# Mutating an antibody Fv against a Clostridium senegalense protein

The target is the CXXX repeat peptide modification system protein of Clostridium senegalense.

Target sequence: MKVMGYIDTYEKNKILVIYEKMLALKELSYSVEDYVDNKEEKNSLIKSIKLDFSNEEINYEKNWNELIKKYNWKIDSSENLILNFNDNTVLIKE

Starting Fv, numbered sequentially along each chain: VH: EVQLLESGGDLIQPGGSLRLSCAASGVTISDYYMSWVRQAPGKGLEWVSIIGLYSYTSYADSVKGRFTISRDNSKNTLYLQMHSLRAEDTAVYYCARLNSDGSMDVWGKGTTVTVSS VL: DIVMTQSPSFLSASVGDRVTITCRASQGNPLFTAWYQQKPGKAPKLLIQADDTLASGVPSRFSGSGSGTEFTLTISSLQPEDFATYYCQQYGFRTITFGQGTKVEIK

Nothing here rests on measurement; every structure and every effect on binding is predicted.

## VH L98T / VL P30I

VH L98, in CDR-H3, has no lasting contact with the target, and VL P30, in CDR-L1, only grazes target K50. The variant is predicted to engage the target more strongly than the starting design does, and becomes the template for further mutations.

VH T98 also makes no lasting contact, and VL I30 still only grazes target K50. VH Y33 even loses its hydrogen bond to target E61, so the contacts do not explain the gain.

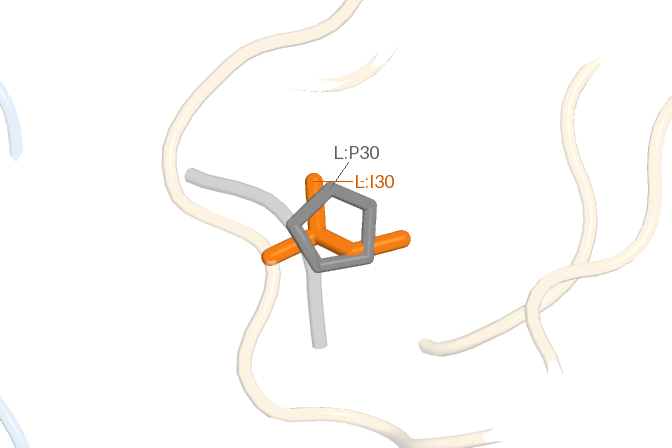
VL P30I, with the old side chain gray and the new one orange; target residues, blue in other close-ups, are too distant to be drawn. These views use one predicted model apiece and draw its polar contacts as dashes; the discussion ignores those that don't recur across predictions.

## VL D51E/G92Y

VL D51, in CDR-L2, forms a salt bridge with target K50, while VL G92, in CDR-L3, has no regular partner. The variant's predicted affinity increases, and both mutations join the template.

VL E51 keeps the bridge, and VL Y92 brushes target K26. Neighboring VL F93 gains a backbone hydrogen bond to target E57, although the CDR-H2 backbone loses bonds to target E61. The longer acid or the new ring may seat VL more favorably.

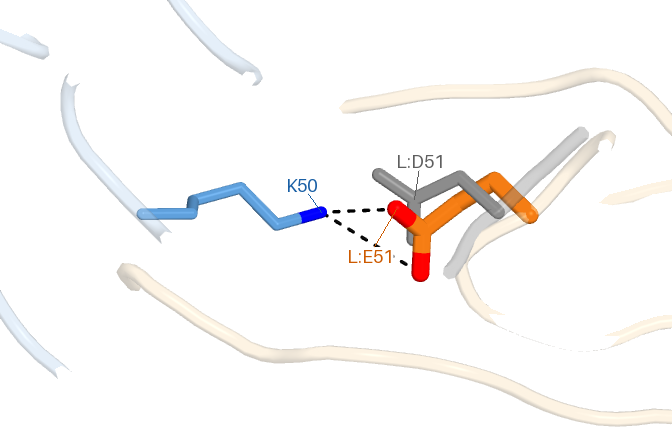
VL D51E beside target K50.

## VH Y56H / VL D52Q

VH Y56, in CDR-H2, lies against target E61 and E79, and VL D52, in CDR-L2, forms a salt bridge with target K47. Bearing these mutations, the Fv is predicted to bind far less strongly, and the template stands.

The complex cannot be modelled reliably, so the new contacts are unknown. A smaller ring, a lost negative charge or both could be responsible.

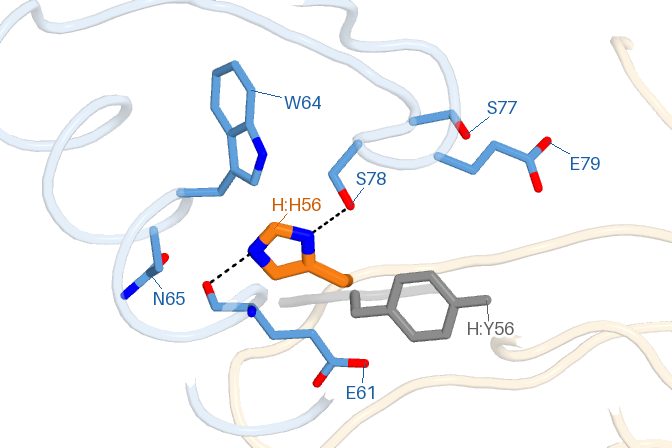
VH Y56H with target E61, W64, N65 and S77 to E79.

## VH S55G/T98I

VH S55, in CDR-H2, lightly touches target D76 and S78; VH T98 has no stable contact. These mutations make for a worse predicted binder and are dropped.

Neither new residue engages the target, and VH Y33 regains its bond to target E61. The contacts offer no clear cause, though glycine may make CDR-H2 too flexible.

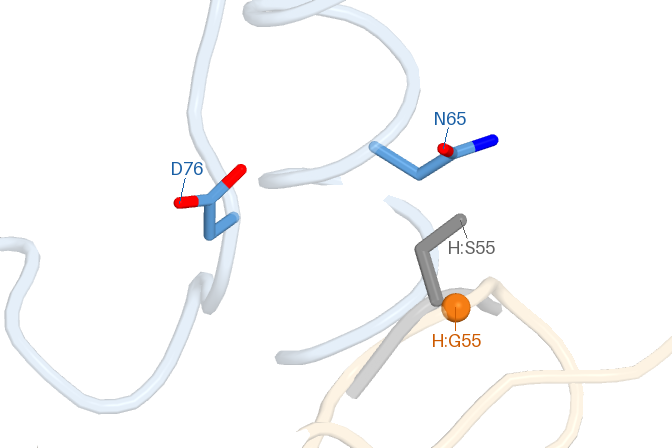
VH S55G near target N65 and D76.

## VH S58Y / VL N29L

VH S58, in CDR-H2, skims target E79, and VL N29, in CDR-L1, skims target K26 and Y30. The pair is computed to be an affinity-reducing change, so the template is kept.

VH Y58 rests on target E79, VL L29 rests on target Y30 and E33, and framework residue VH K64 gains a salt bridge to target E79. More contact need not help: covering carboxylates with bulky side chains may cost more in lost hydration than the packing repays.

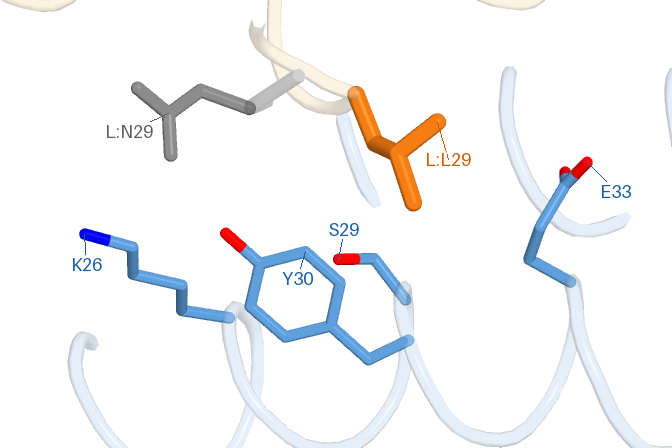
VL N29L with target K26, S29, Y30 and E33.

## VH Y33F/S55D

VH Y33, in CDR-H1, makes marginal contact with target I58 and E61, as VH S55 does with target D76 and S78. Once these mutations are in the sequence, affinity is expected to be about the same, and they are not carried forward.

VH F33 leans on target I58, while VH D55 just reaches target S78. Neither original hydroxyl appears essential in this template.

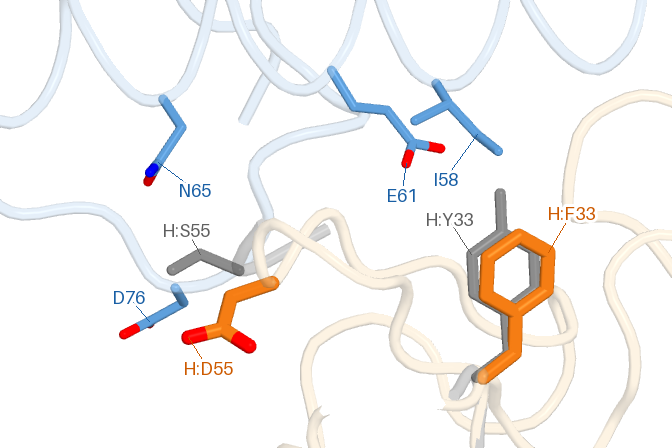
VH S55D and Y33F with target I58, E61, N65 and D76.

## VH Y56R / VL F32Y

VH Y56 sits against target E61 and E79, and VL F32, in CDR-L1, against target K50. The modelled variant engages the target less strongly than the template does and is set aside.

VH R56 lies along target E61 and W64 without forming a salt bridge. VL Y32 adds hydrogen bonds to target S54 and the target K50 backbone, but VL F93 loses its bond to target E57. As with histidine, giving up the VH Y56 ring is a plausible cost, though neither variant isolates it.

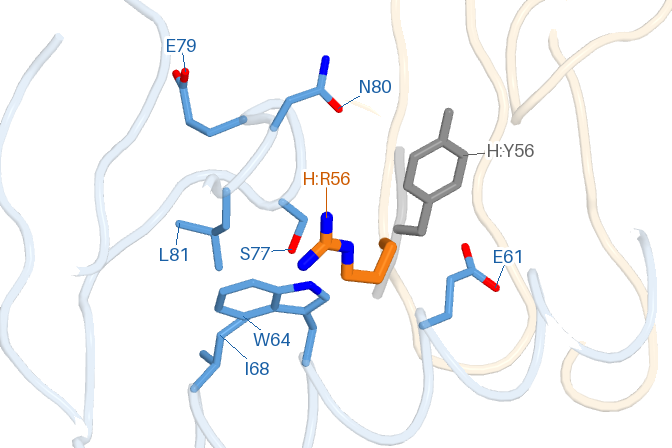
VH Y56R among target residues including E61, W64 and E79.

## VL E51D/D52T

VL E51 and D52 form salt bridges with target K50 and K47, respectively. The variant's computed affinity decreases, leaving the template unchanged.

VL D51 still pairs with target K50, but VL T52 has no partner. VL I30 loses its packing against target K26, K50 and F53, which VL L31 partly takes over. The missing bridge to target K47 is a likely cause, perhaps along with this shift in CDR-L1.

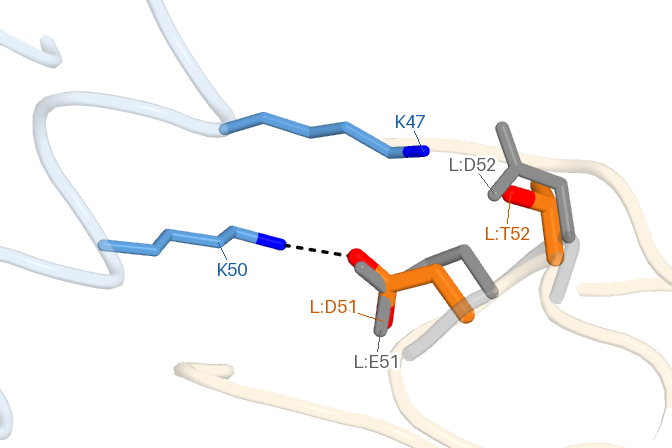
VL E51D and D52T with target K47 and K50.

## VH S55T / VL E51Y

VH S55 grazes target D76 and S78, and VL E51 pairs with the charge of target K50. With these mutations, the Fv is expected to bind less strongly, and neither is retained.

VL Y51 hydrogen-bonds to target K50 and lies against it, while VL I30 again loses packing. The backbone of VH residues 54 to 56 gains bonds to target E61. A neutral hydrogen bond is probably a poor substitute for the salt bridge.

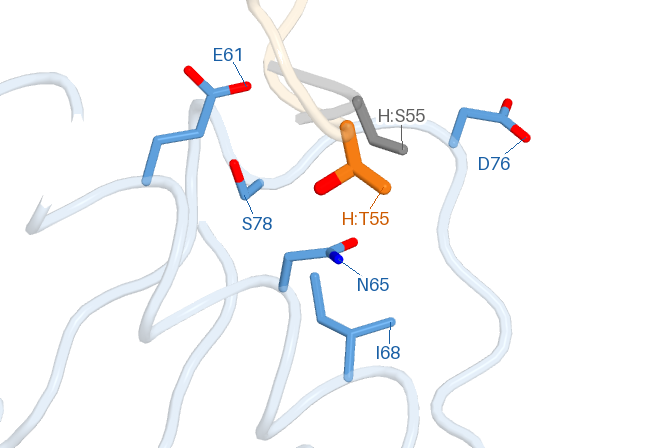
VH S55T with target E61, N65, I68, D76 and S78.

## VH Y54R / VL F32G

VH Y54, in CDR-H2, spans target I58, E61, K62 and N65 along a helix, and VL F32 covers target K50. The mutations make for a far worse predicted binder, and the template stays.

No dependable model of the complex emerges. Both mutations remove aromatic surface, and arginine may also be repelled by target K62, but their shares cannot be separated.

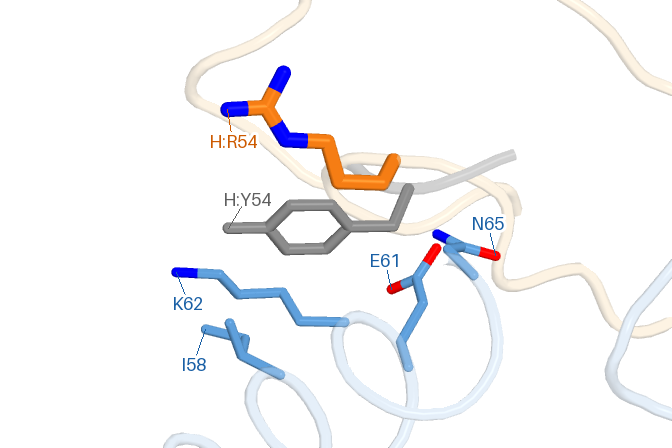
VH Y54R with target I58, E61, K62 and N65.

## VH L53G/Y54F

VH L53 rests on target I58, beside the helical patch under VH Y54. The pair is predicted to be a strongly affinity-reducing change and is discarded.

The binding geometry is too uncertain to assign contacts. Glycine removes a hydrophobic side chain and loosens the backbone, which seems the larger disturbance, but the lost tyrosine hydroxyl may matter too.

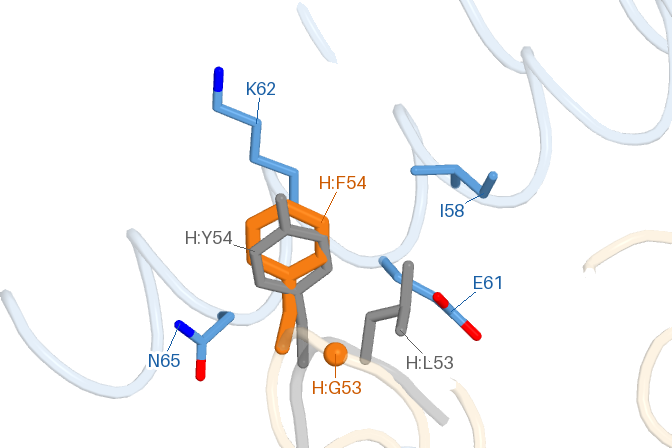
VH Y54F and L53G with target I58, E61, K62 and N65.

## VL I30M/R94F

In the template, VL I30 nestles among target K26, S29, K50 and F53, while VL R94, in CDR-L3, hardly reaches target E57. Once these mutations are in place, predicted affinity is much higher, and the variant becomes the template.

VL M30 keeps the isoleucine's partners and extends to target I49. VL F94 lies across target E57 and E61, and the CDR-H2 backbone gains bonds to target E61 and S78. Flexible methionine probably fits deeper between the helices, and phenylalanine may suit the nonpolar stems of the glutamates; either could drive the gain.

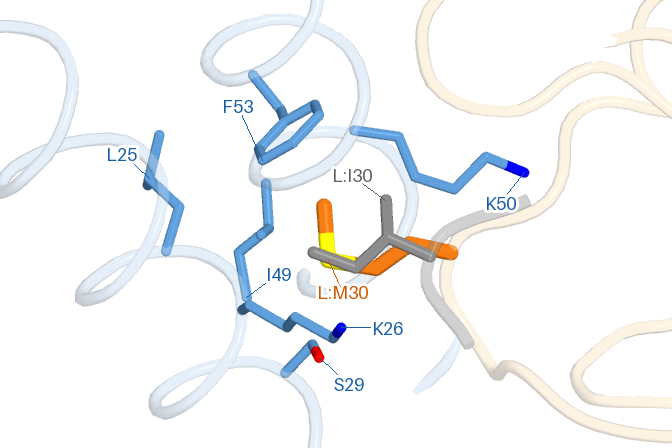
VL I30M with target L25, K26, S29, I49, K50 and F53.

## VH Y33V / VL Y91R

VH Y33 brushes target E57, I58 and E61. VL Y91, in CDR-L3, both hydrogen-bonds to and rests against target E57. The variant is predicted to engage the target less strongly than the new template does and is not adopted.

VL R91 forms a salt bridge with target E57, but VH V33 has no lasting contact and VH L53 comes off target I58. The new charge pair apparently fails to offset the lost packing.

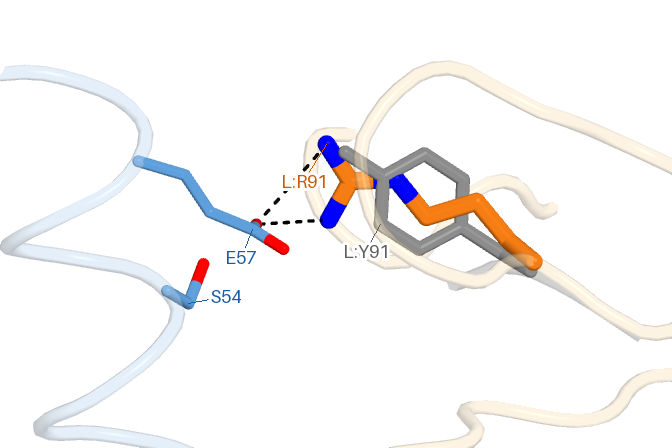
VL Y91R with target S54 and E57.

## VH Y54W / VL F32Q

VH Y54 covers target I58, E61, K62 and N65, and VL F32 lies on target K50. The variant's modelled affinity is roughly maintained, and the template remains as it is.

VH W54 retains target E61 and K62, including the backbone bond to the former. VL Q32 stays against target K50 and adds a hydrogen bond to target S54. Both positions seem to tolerate some replacements that preserve their main contacts.

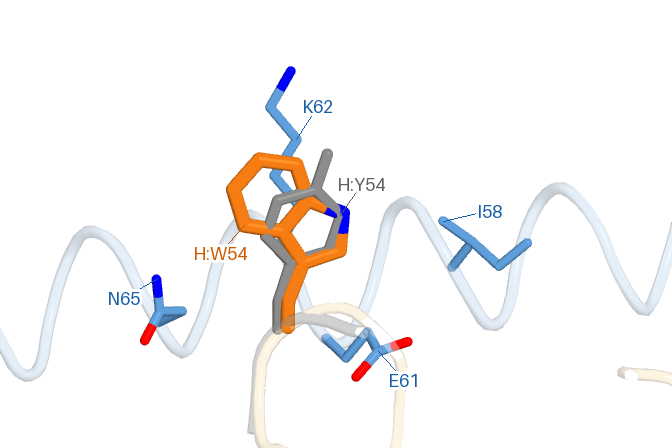
VH Y54W with target I58, E61, K62 and N65.

## VL N29Q/E51F

VL N29 now hydrogen-bonds to the side chain and backbone of target S29 and touches target Y30 and E33; VL E51 bridges to target K50. Carrying these mutations, the Fv is computed to bind less strongly, so both are dropped.

VL Q29 merely grazes target Y30, and VL F51 lies against target K47 and K50 without balancing their charges. Both losses of polar pairing may contribute.

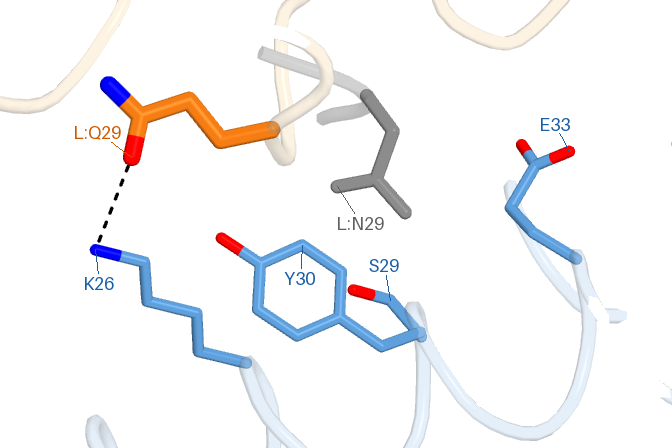
VL N29Q with target K26, S29, Y30 and E33.

## VL M30G/Y92G

VL M30 sits among target K26, S29, I49, K50 and F53, and VL Y92 also meets target F53. The glycines make for a worse binder in the prediction, and the template holds.

VL G30 has no persistent contact, and VL G92 only skims target E57. VL L31 takes up packing on target K50 and F53, apparently without replacing the nonpolar surface removed.

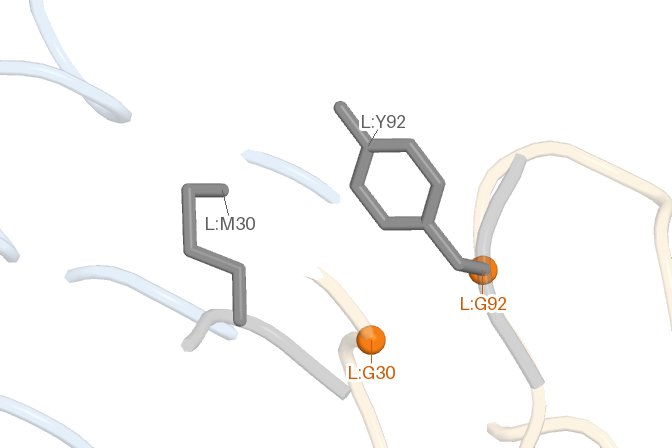
VL M30G and Y92G, with the old binder laid onto the new pose and no target residue near enough to draw.

## VH T57H / VL F94W

VH T57, in CDR-H2, hydrogen-bonds with target D76, S78 and E79, largely through their backbone, and VL F94 covers target E57 and E61. With both mutations in the sequence, expected affinity is lower, and neither is kept.

VH H57 bonds to target D76 and S77 instead, while VL W94 keeps the same partners. VH Y54 leaves target I58, and VH Y59 loses its bond to target D76. The larger side chains may push CDR-H2 out of its favored alignment.

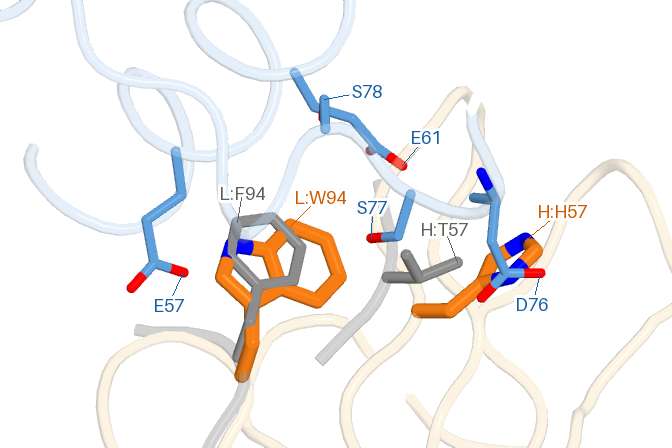
VH T57H and VL F94W with target E57, E61 and D76 to S78.

## VH L98T / VL P30M/D51E/G92Y/R94F

The best design is the template established by VL I30M/R94F. It is predicted to bind far more strongly than the starting Fv, and its interface is modelled with confidence.

Final sequence: VH: EVQLLESGGDLIQPGGSLRLSCAASGVTISDYYMSWVRQAPGKGLEWVSIIGLYSYTSYADSVKGRFTISRDNSKNTLYLQMHSLRAEDTAVYYCARTNSDGSMDVWGKGTTVTVSS VL: DIVMTQSPSFLSASVGDRVTITCRASQGNMLFTAWYQQKPGKAPKLLIQAEDTLASGVPSRFSGSGSGTEFTLTISSLQPEDFATYYCQQYYFFTITFGQGTKVEIK

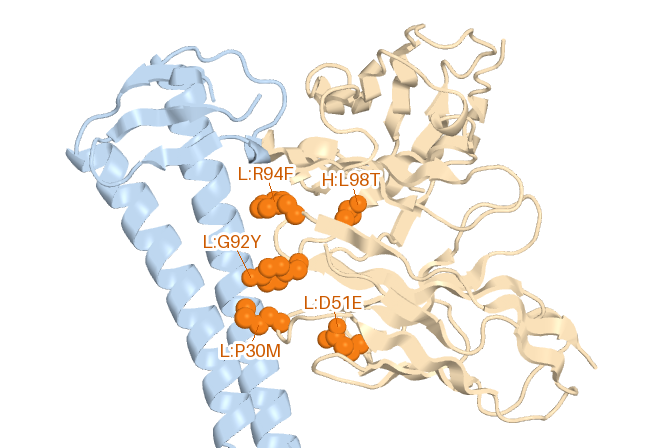
The whole final complex, with the target pale blue, the binder pale orange and side chains that differ from the start as orange spheres.

## What the target wants from a binder

Because the mutations come in pairs, preferences at single positions are inferences. In VL, the predictions favor a long, flexible nonpolar side chain at position 30, reaching target I49 and F53, and aromatic residues at 91 to 94 around target F53, E57 and E61. They also favor VL E51 and D52 opposite target K50 and K47, and the short amide of VL N29 beside target S29. VL position 32 appears to need a side chain that can lie along target K50.

In VH, the predictions favor a CDR-H2 with L53 against target I58, tyrosine or tryptophan at 54, tyrosine at 56 and threonine at 57. This loop also supplies backbone hydrogen bonds to target E61, S78 and E79.

The predictions disfavor glycine at packing positions, neutral replacements for the CDR-L2 acids, and arginine in place of interface tyrosines, even near target glutamates. They likewise discourage extra bulk at VL 29, VH 57 and VH 58, where small polar side chains accompany the stronger predicted binding.